The surface this nanobody covers on the FIMAH domain-containing protein of Acrocarpospora corrugata is built from helices and a short loop, and it mixes hydrophobic side chains with charges of both signs. All the structures and binding outcomes that follow come from computation, and none has been measured.

Target sequence: MQTVQTVKFSLWTSTDEISALIDRFKAERKLTPAAAVKLQVRSARVMVSEDKGRERDKKKIVKKLERFVEAVNDPKIVSDAQIKATLLRDANALIVENGGTPEN

Starting nanobody sequence: EVQLVESGGGLVQAGGSLRLSCAASGRTFSILAMGWFRQAPGKERTFVARISWKSGRTYYADSVKGRFTISRDNAKNTVYLQMNSLKPEDTAIYYCAARDLSSIIPIPQYWGQGTQVTVSS

Modelled complex:
């Protein structure tokens, strides 16, 4: 069995990848422009903490990621189940990487 | 699909340098990130470096920080790994990896064939 847990998660997502996913879903018309803006604003707040952040900023990063997750879970913002699942997987991976517990 | 081809591996003395290249072809417009893993004999494949597609942010394993630099040429869909101050423990097969938009999980889905790097003392 390949050791799956240590190499794959922490290395292959960031707020840059999340922002690119939002852009793609908007371009495919699976998010309205307004929904994409709401998600990008919350993603940008995480990115600011990541840029400043060392170990001591991890709780702040987690709280901002939880705000992003709240928006993804709002059916008025994200109505497509596959889009929701995709964004949640990346966001939850970052939450776990920063020492948090994913809610959904 | 995306195809990845590595080059630039070889034998080098400790303290030396090598530059690895990885050229991507196929559906390259959908790439989210590219980077490098390595696998020493009998060991797990471990992360080395990656570069994010949108803004070009770079990430490094602690064991290579300050010695290795990842970069990319967007026009050529190619990433580079400049490896300086090489040590015998850097000896491994180096694999190029990519994550793209069709990959809804945060792991790489495309892998190159690998290129051998051997650092002699």
């Amino acid at each position: 069995m390949q050791t799956v847990q240590t190499v794959k998660f922490s290395l292959w997502t960031s707020t840059d990848e999340i922002s690119a996913l939002i852009d793609r879903f908007k371009a495919e018309r699976k998010l309205t422009p307004a929904a994409a803006v709401k998600l990008q604003v919350r993603s940008a707040r995480v990115m600011v903490s990541e840029d400043k952040g060392r170990e001591r900023d991890k709780k702040k990063i987690v709280k901002k990621l939880e705000r992003f997750v709240e928006a993804v879970n709002d059916p008025k913002i994200v109505s497509d189940a596959q889009i929701k699942a995709t964004l949640l997987r990346d966001a939850n991976a970052l939450i776990v990487e920063n020492g948090g517990t994913p809610e959904n | 699909e995306v195809q990845l081809v590595e080059s630039g591996g070889g034998l080098v003395q400790a303290g030396g340098s090598l530059r690895l290249s990885c050229a991507a072809s196929g559906r390259t417009f959908s790439i989210l990130a590219m980077g490098w893993f390595r696998q020493a004999p009998g060991k797990e494949r471990t992360f080395v470096a990656r570069i994010s597609w949108k803004s070009g942010r770079t990430y490094y394993a602690d064991s290579v920080k300050g010695r290795f630099t990842i970069s990319r040429d967007n026009a050529k869909n190619t990433v580079y790994l400049q490896m300086n101050s090489l040590k015998p423990e850097d000896t491994a097969i180096y694999y190029c990896a990519a994550r793209d938009l069709s990959s809804i999980i945060p792991i790489p889905q495309y892998w190159g064939q690998g290129t051998q790097v051997t650092v002699s003392s």

Residues are numbered sequentially along each chain, without an antibody numbering scheme. At the outset, binder Ala33, Phe37, Arg50, Ala97, Arg99 and Pro108 gather around Trp12 in the target's loop. CDR2 reaches target Asp16, Glu17 and Asp23, while CDR3 lies against target Leu21, Arg24, Thr86 and Arg89. Each step edits the binder and is compared with the parent sequence, meaning the best design up to that point.

What happens with L32A/P106G/P108A, which shrinks a CDR1 leucine and replaces both CDR3 prolines? The combination is predicted to diminish binding. In the parent sequence, binder Pro106 rests against target Thr13 and Pro108 against Trp12, while Leu32 grazes Glu17, Ala20 and Leu21. The variant cannot be placed reliably on the target. Lost surface and a looser CDR3 are both plausible causes, though no single edit can be blamed.

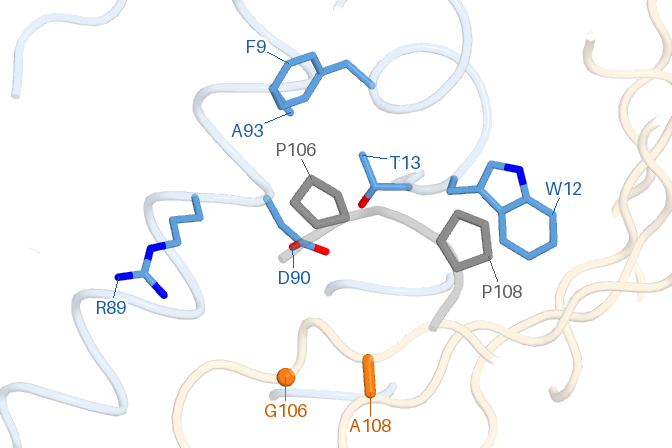
P106G and P108A near target Trp12, Thr13 and Arg89, with the variant laid onto the earlier pose, old side chains in gray, new ones in orange and target residues in blue. Here and below, any dashes link polar atoms that lie close in one sampled model; the text goes by what most predictions agree on, which may be fewer bonds.

How does A33N/L101Y/S102Y fare, with an amide in CDR1 and two tyrosines in CDR3? It is expected to enhance affinity, and becomes the parent sequence. Binder residue 33 trades contact with target Trp12 for a hydrogen bond to Glu17. Tyr101 lies against target Ala20, where the leucine met Leu21 and Arg24. Tyr102 also reaches Ala20 and bonds through its backbone to Arg24, whereas the serine had no lasting partner. The pose shifts, bringing binder Ile104 onto target Leu21 and Phe25 and costing Lys54 some contacts, so the credit belongs to the set.

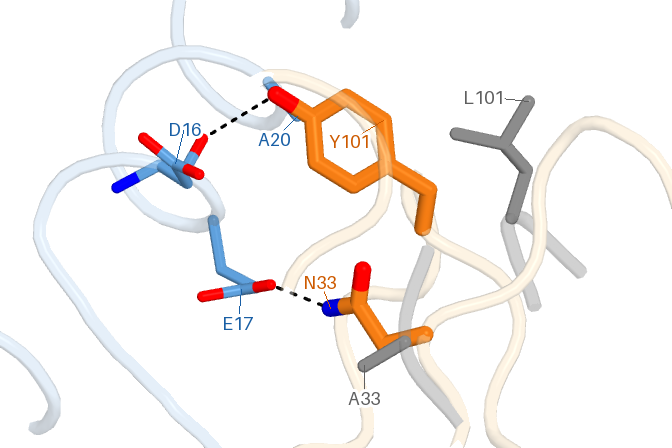
L101Y and A33N beside target Asp16, Glu17 and Ala20, with the old binder laid onto the new pose.

What does P106V do on its own in CDR3? This edit is predicted to diminish binding sharply. Binder Pro106 now nestles against target Leu11 and Arg89 and shares a backbone hydrogen bond with Trp12, but with valine no dependable pose emerges. A side chain that branches right beside the backbone may suit this stretch of loop poorly.

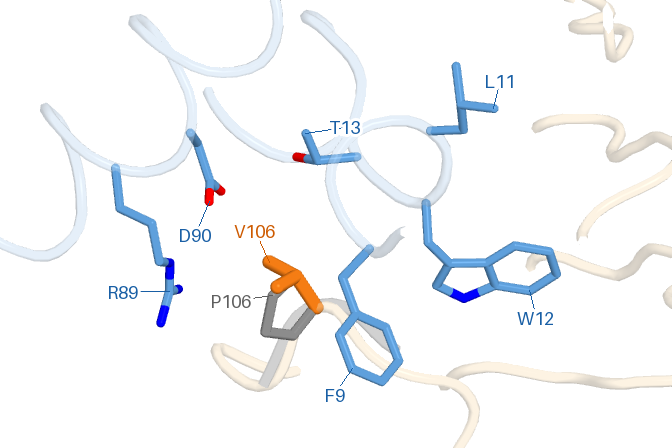
P106V among target Leu11, Trp12, Thr13 and Arg89.

Where does Y59D/A97I lead, with an acid in CDR2 and a larger side chain at the base of CDR3? Affinity is expected to fall. Binder Tyr59 both contacts and hydrogen-bonds to target Ser14, which the shorter aspartate only brushes. Ile97 meets target Trp12 as the alanine did, and binder Arg99 ends up near the like charge of target Arg89. The lost hold on Ser14 may contribute.

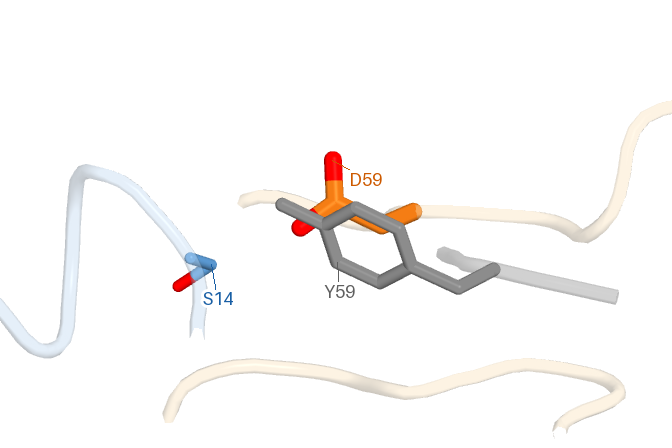
Y59D next to target Ser14.

And R50K/Y59E/A98S, which alters CDR2 and the start of CDR3? The prediction is diminished binding. Binder Lys50 stays against target Trp12 and forms a salt bridge with Glu17, but lacks the arginine's hydrogen bond to the Thr13 backbone. Glu59 loses hold of target Ser14, and Ser98 gives up a faint touch on Trp12. Binder Asn33 gains bonds to Trp12, apparently too little to offset these losses and others along CDR3.

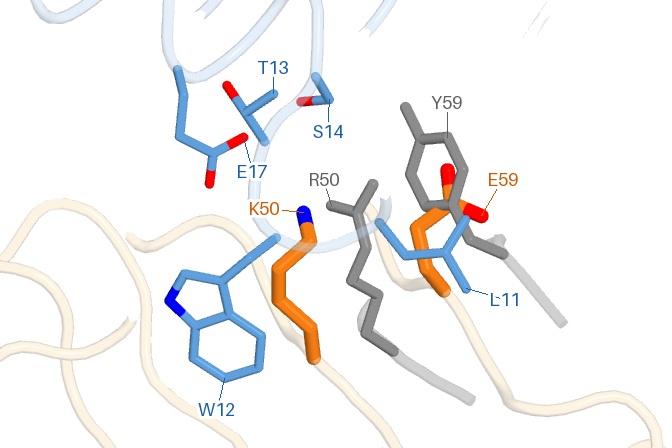
R50K and Y59E near target Trp12, Thr13, Ser14 and Glu17.

What follows from Y101L/Y102S/S103D, which restores two original CDR3 residues and puts an acid beside them? A large reduction in affinity is expected. The binder's tyrosines cover target Ala20, with Tyr102 also bonded to Arg24, and Ser103 skims Leu21 and Arg24. The variant finds no convincing placement. The missing rings may matter, but so may a charge next to the hydrophobic Leu21.

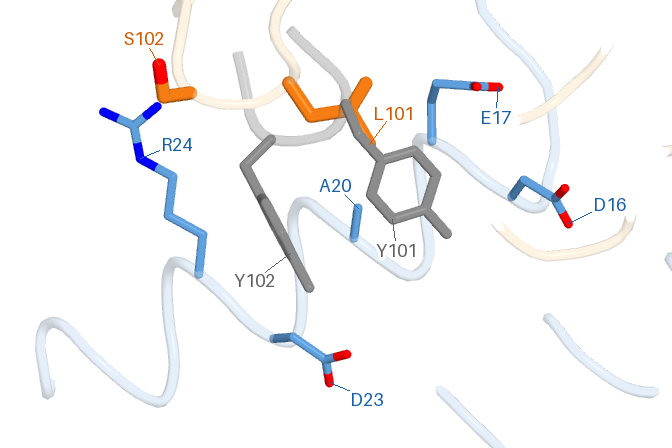
Y101L and Y102S near target Ala20, Asp23 and Arg24, with the variant laid onto the earlier pose.

How does a long, charged side chain behave in CDR3, as in P106R? Predicted binding is essentially unchanged, and the parent sequence stays. Binder Arg106 keeps the proline's backbone bond to target Trp12 and adds salt bridges with Glu17 and Asp90. However, it sits near the positive target Arg89, and both CDR3 tyrosines leave Ala20. Gains and losses seem to cancel, and proline is evidently not the only workable residue here.

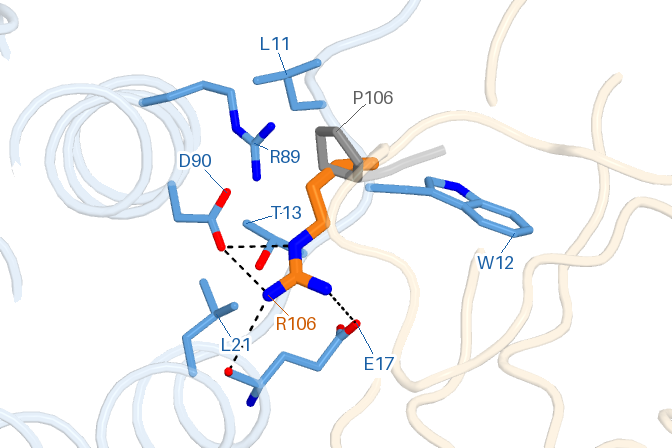
P106R among target Trp12, Glu17, Arg89 and Asp90.

What comes of R57V/R99I, which makes an arginine hydrophobic in each of CDR2 and CDR3? The pair is expected to reduce affinity greatly. Binder residue 57 loses its salt bridge with target Asp51 and merely grazes Asp16. Ile99 contacts target Phe9 and Trp12 but cannot make the arginine's hydrogen bond to the Trp12 backbone. The binder settles differently, and its CDR3 tyrosines come away from target Ala20.

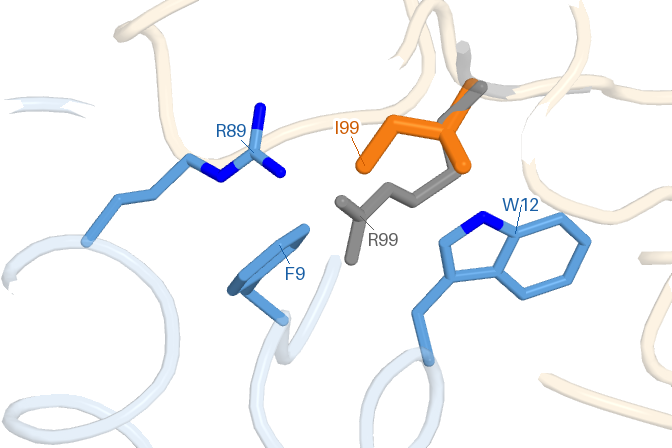
R99I beside target Phe9, Trp12 and Arg89, with the old binder laid onto the new pose.

What about R99I alone? It too is predicted to diminish binding severely, so this edit needs no help from R57V to do harm. Binder Arg99 lies along target Trp12 and Glu17, and without it the complex cannot be modelled with confidence. The site probably favors a long side chain with a polar, positive tip, which can flank the ring while suiting the acids nearby.

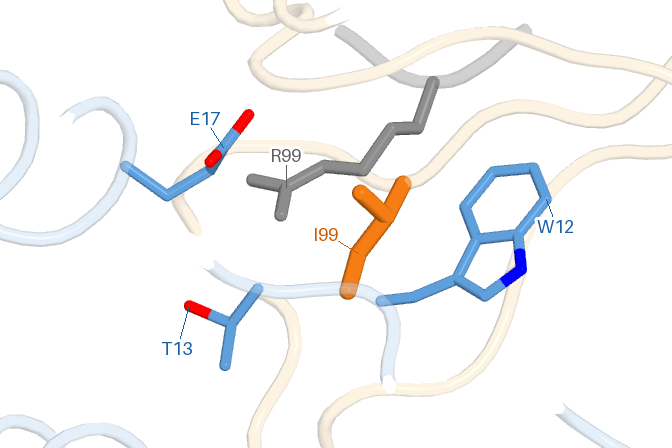
R99I near target Trp12, Thr13 and Glu17.

Does S103M, a longer side chain in the middle of CDR3, change anything? Expected affinity drops steeply. Binder Ser103 only skims target Leu21 and Arg24, yet the methionine variant has no reliable pose. Such light contacts do not explain the result, although a lack of room is one possibility.

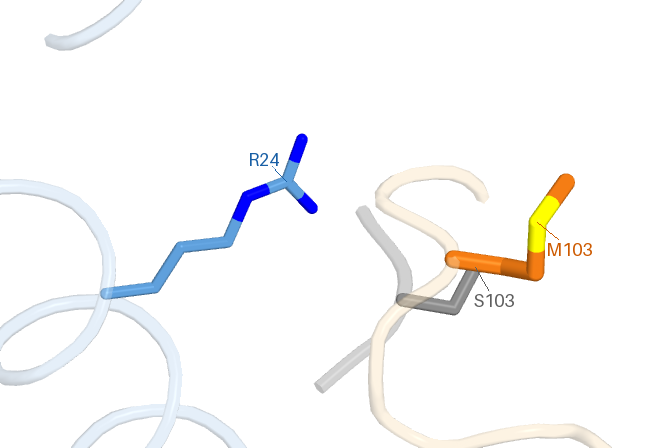
S103M beside target Arg24.

What does A97F bring, with an aromatic ring at the base of CDR3? It is predicted to diminish binding. Binder Phe97 contacts target Trp12 just as the alanine does and gains no new partner. Together with the earlier isoleucine variant, this suggests that extra bulk here offers nothing and may crowd the tryptophan.

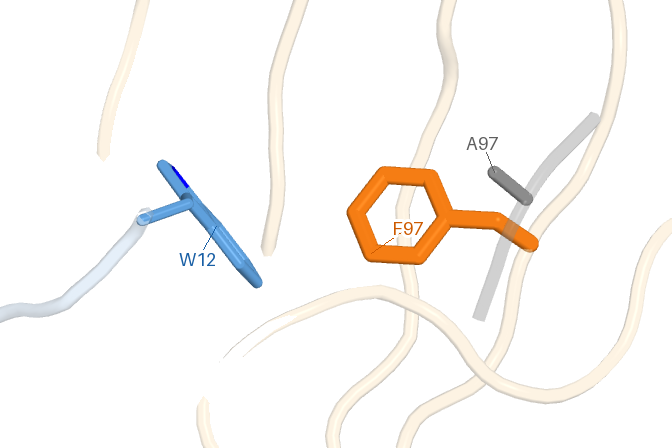
A97F against target Trp12.

How do the CDR3 edits R99K/Y101E/I104T work together? They are expected to reduce affinity. Binder Lys99 stays beside target Trp12 and pairs with Glu17, but drops the bond to the Trp12 backbone. Glu101 hardly reaches target Ala20, and binder Ile107 leaves Phe9. Thr104 preserves the isoleucine's contacts with target Leu21, Phe25 and Arg89, so the other two edits look the likelier causes.

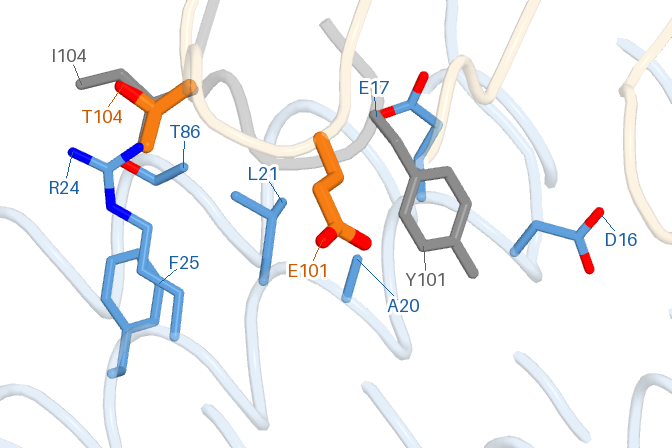
I104T and Y101E near target Ala20, Leu21, Arg24 and Phe25.

What if neighboring CDR3 isoleucines both become threonine, in I104T/I105T? This step is predicted to boost binding and is carried forward. In a shifted pose, binder Thr104 leaves target Leu21 and Phe25 for Gln82, keeping its backbone bond to Arg89 and adding a side-chain one. Thr105 leans on Arg89, where the isoleucine had no regular partner. Binder Asn33 gains bonds to target Trp12, while Arg99 loses its bond there and Tyr102 lets go of Ala20 and Arg24. Small hydroxyl-bearing residues plausibly suit this polar patch, though neither edit is tested alone.

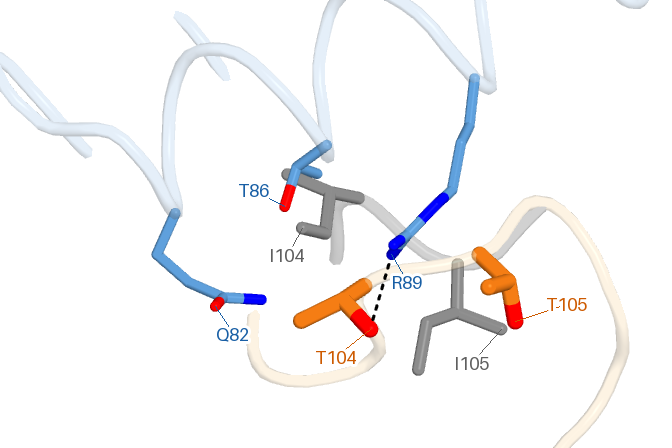
I104T and I105T beside target Gln82, Thr86 and Arg89, with the old binder laid onto the new pose.

What is the effect of G35L, which adds a side chain at the end of CDR1? The expectation is a large reduction in affinity. Binder Gly35 just touches target Trp12, and the leucine variant yields no trustworthy complex. The glycine probably leaves space that the tryptophan needs.

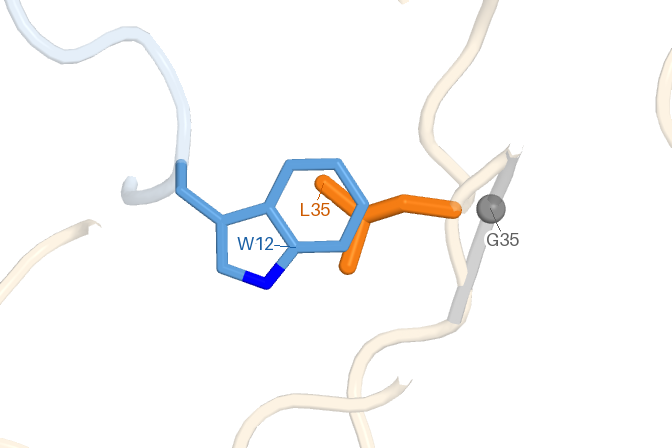
G35L next to target Trp12, with the variant laid onto the earlier pose.

How does F29S play out, exchanging a CDR1 ring for a small polar group? Affinity is expected to rise, and the edit joins the parent sequence. Binder Phe29 only brushes target Arg24, and the serine makes no persistent contact at this stage. The contacts do not explain the gain, which might reflect a change in how CDR1 sits.

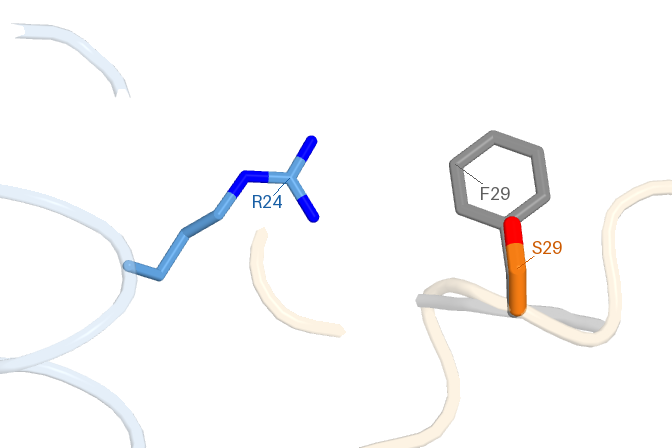
F29S near target Arg24.

What results from R50L/R99Q/T104D, spanning CDR2 and CDR3? Predicted binding diminishes drastically. Binder Arg50 bonds to the backbone of target Leu11 and Thr13 and pairs with Glu17, Arg99 pairs with Asp90, and both flank Trp12. Thr104 bonds to target Arg89. With all of them replaced, no credible pose is found. Removing positive charges while adding a negative one likely clashes with these target acids, but the edits cannot be separated.

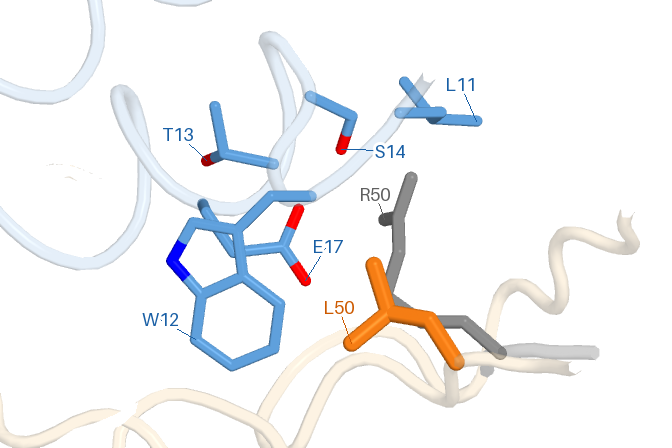
R50L near target Leu11, Trp12, Thr13 and Glu17.

What does S30N do, putting an amide in CDR1? It is predicted to boost binding, and it is kept. Binder Ser30 has no consistent partner, whereas Asn30 hydrogen-bonds to target Arg24, probably because its carbonyl reaches farther and readily accepts a bond from arginine. Binder Tyr102 also gains contact with target Glu28.

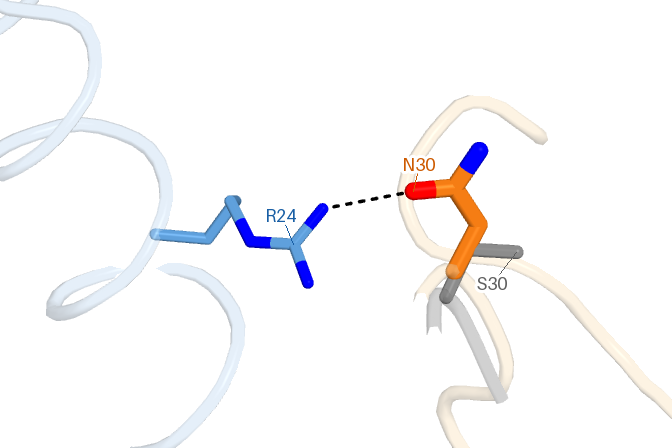
S30N beside target Arg24.

The best design overall carries F29S/S30N/A33N/L101Y/S102Y/I104T/I105T. Its interface is modelled with confidence, and it is expected to enhance affinity greatly over the starting nanobody.

Final nanobody sequence: EVQLVESGGGLVQAGGSLRLSCAASGRTSNILNMGWFRQAPGKERTFVARISWKSGRTYYADSVKGRFTISRDNAKNTVYLQMNSLKPEDTAIYYCAARDYYSTTPIPQYWGQGTQVTVSS

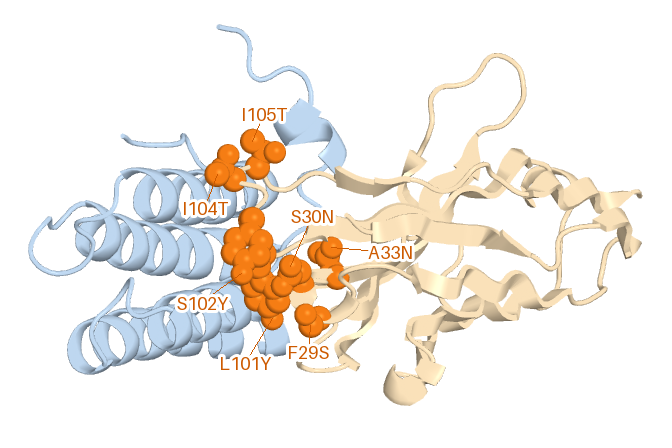
The whole final complex, with the target in pale blue, the binder in pale orange and side chains that differ from the start as orange spheres.

The predictions favor a binder that encloses target Trp12 while leaving it room. Binder Gly35 and Ala97 are best kept small, with Phe37, Phe47 and Pro108 supplying hydrophobic walls and Asn33 hydrogen-bonding to target Trp12 and Glu17. Arginines are favored at binder positions 50 and 99, where they flank the ring and pair with target Glu17 and Asp90. In CDR2, Lys54 and Arg57 meet target Asp23, Asp16 and Asp51, and Tyr59 holds Ser14.

Farther out, the modelled interface favors tyrosines at binder 101 and 102 along the target helix from Ala20 to Glu28, serine at 29 and asparagine at 30 beside target Arg24, and threonines at 104 and 105 against target Arg89. Binder position 106 accepts proline or arginine. The predictions argue against bulk at binder 35 or 97, isoleucine at 99, methionine at 103 and valine at 106. Every variant that adds an acid to the binder also fares worse, though always in company with other edits.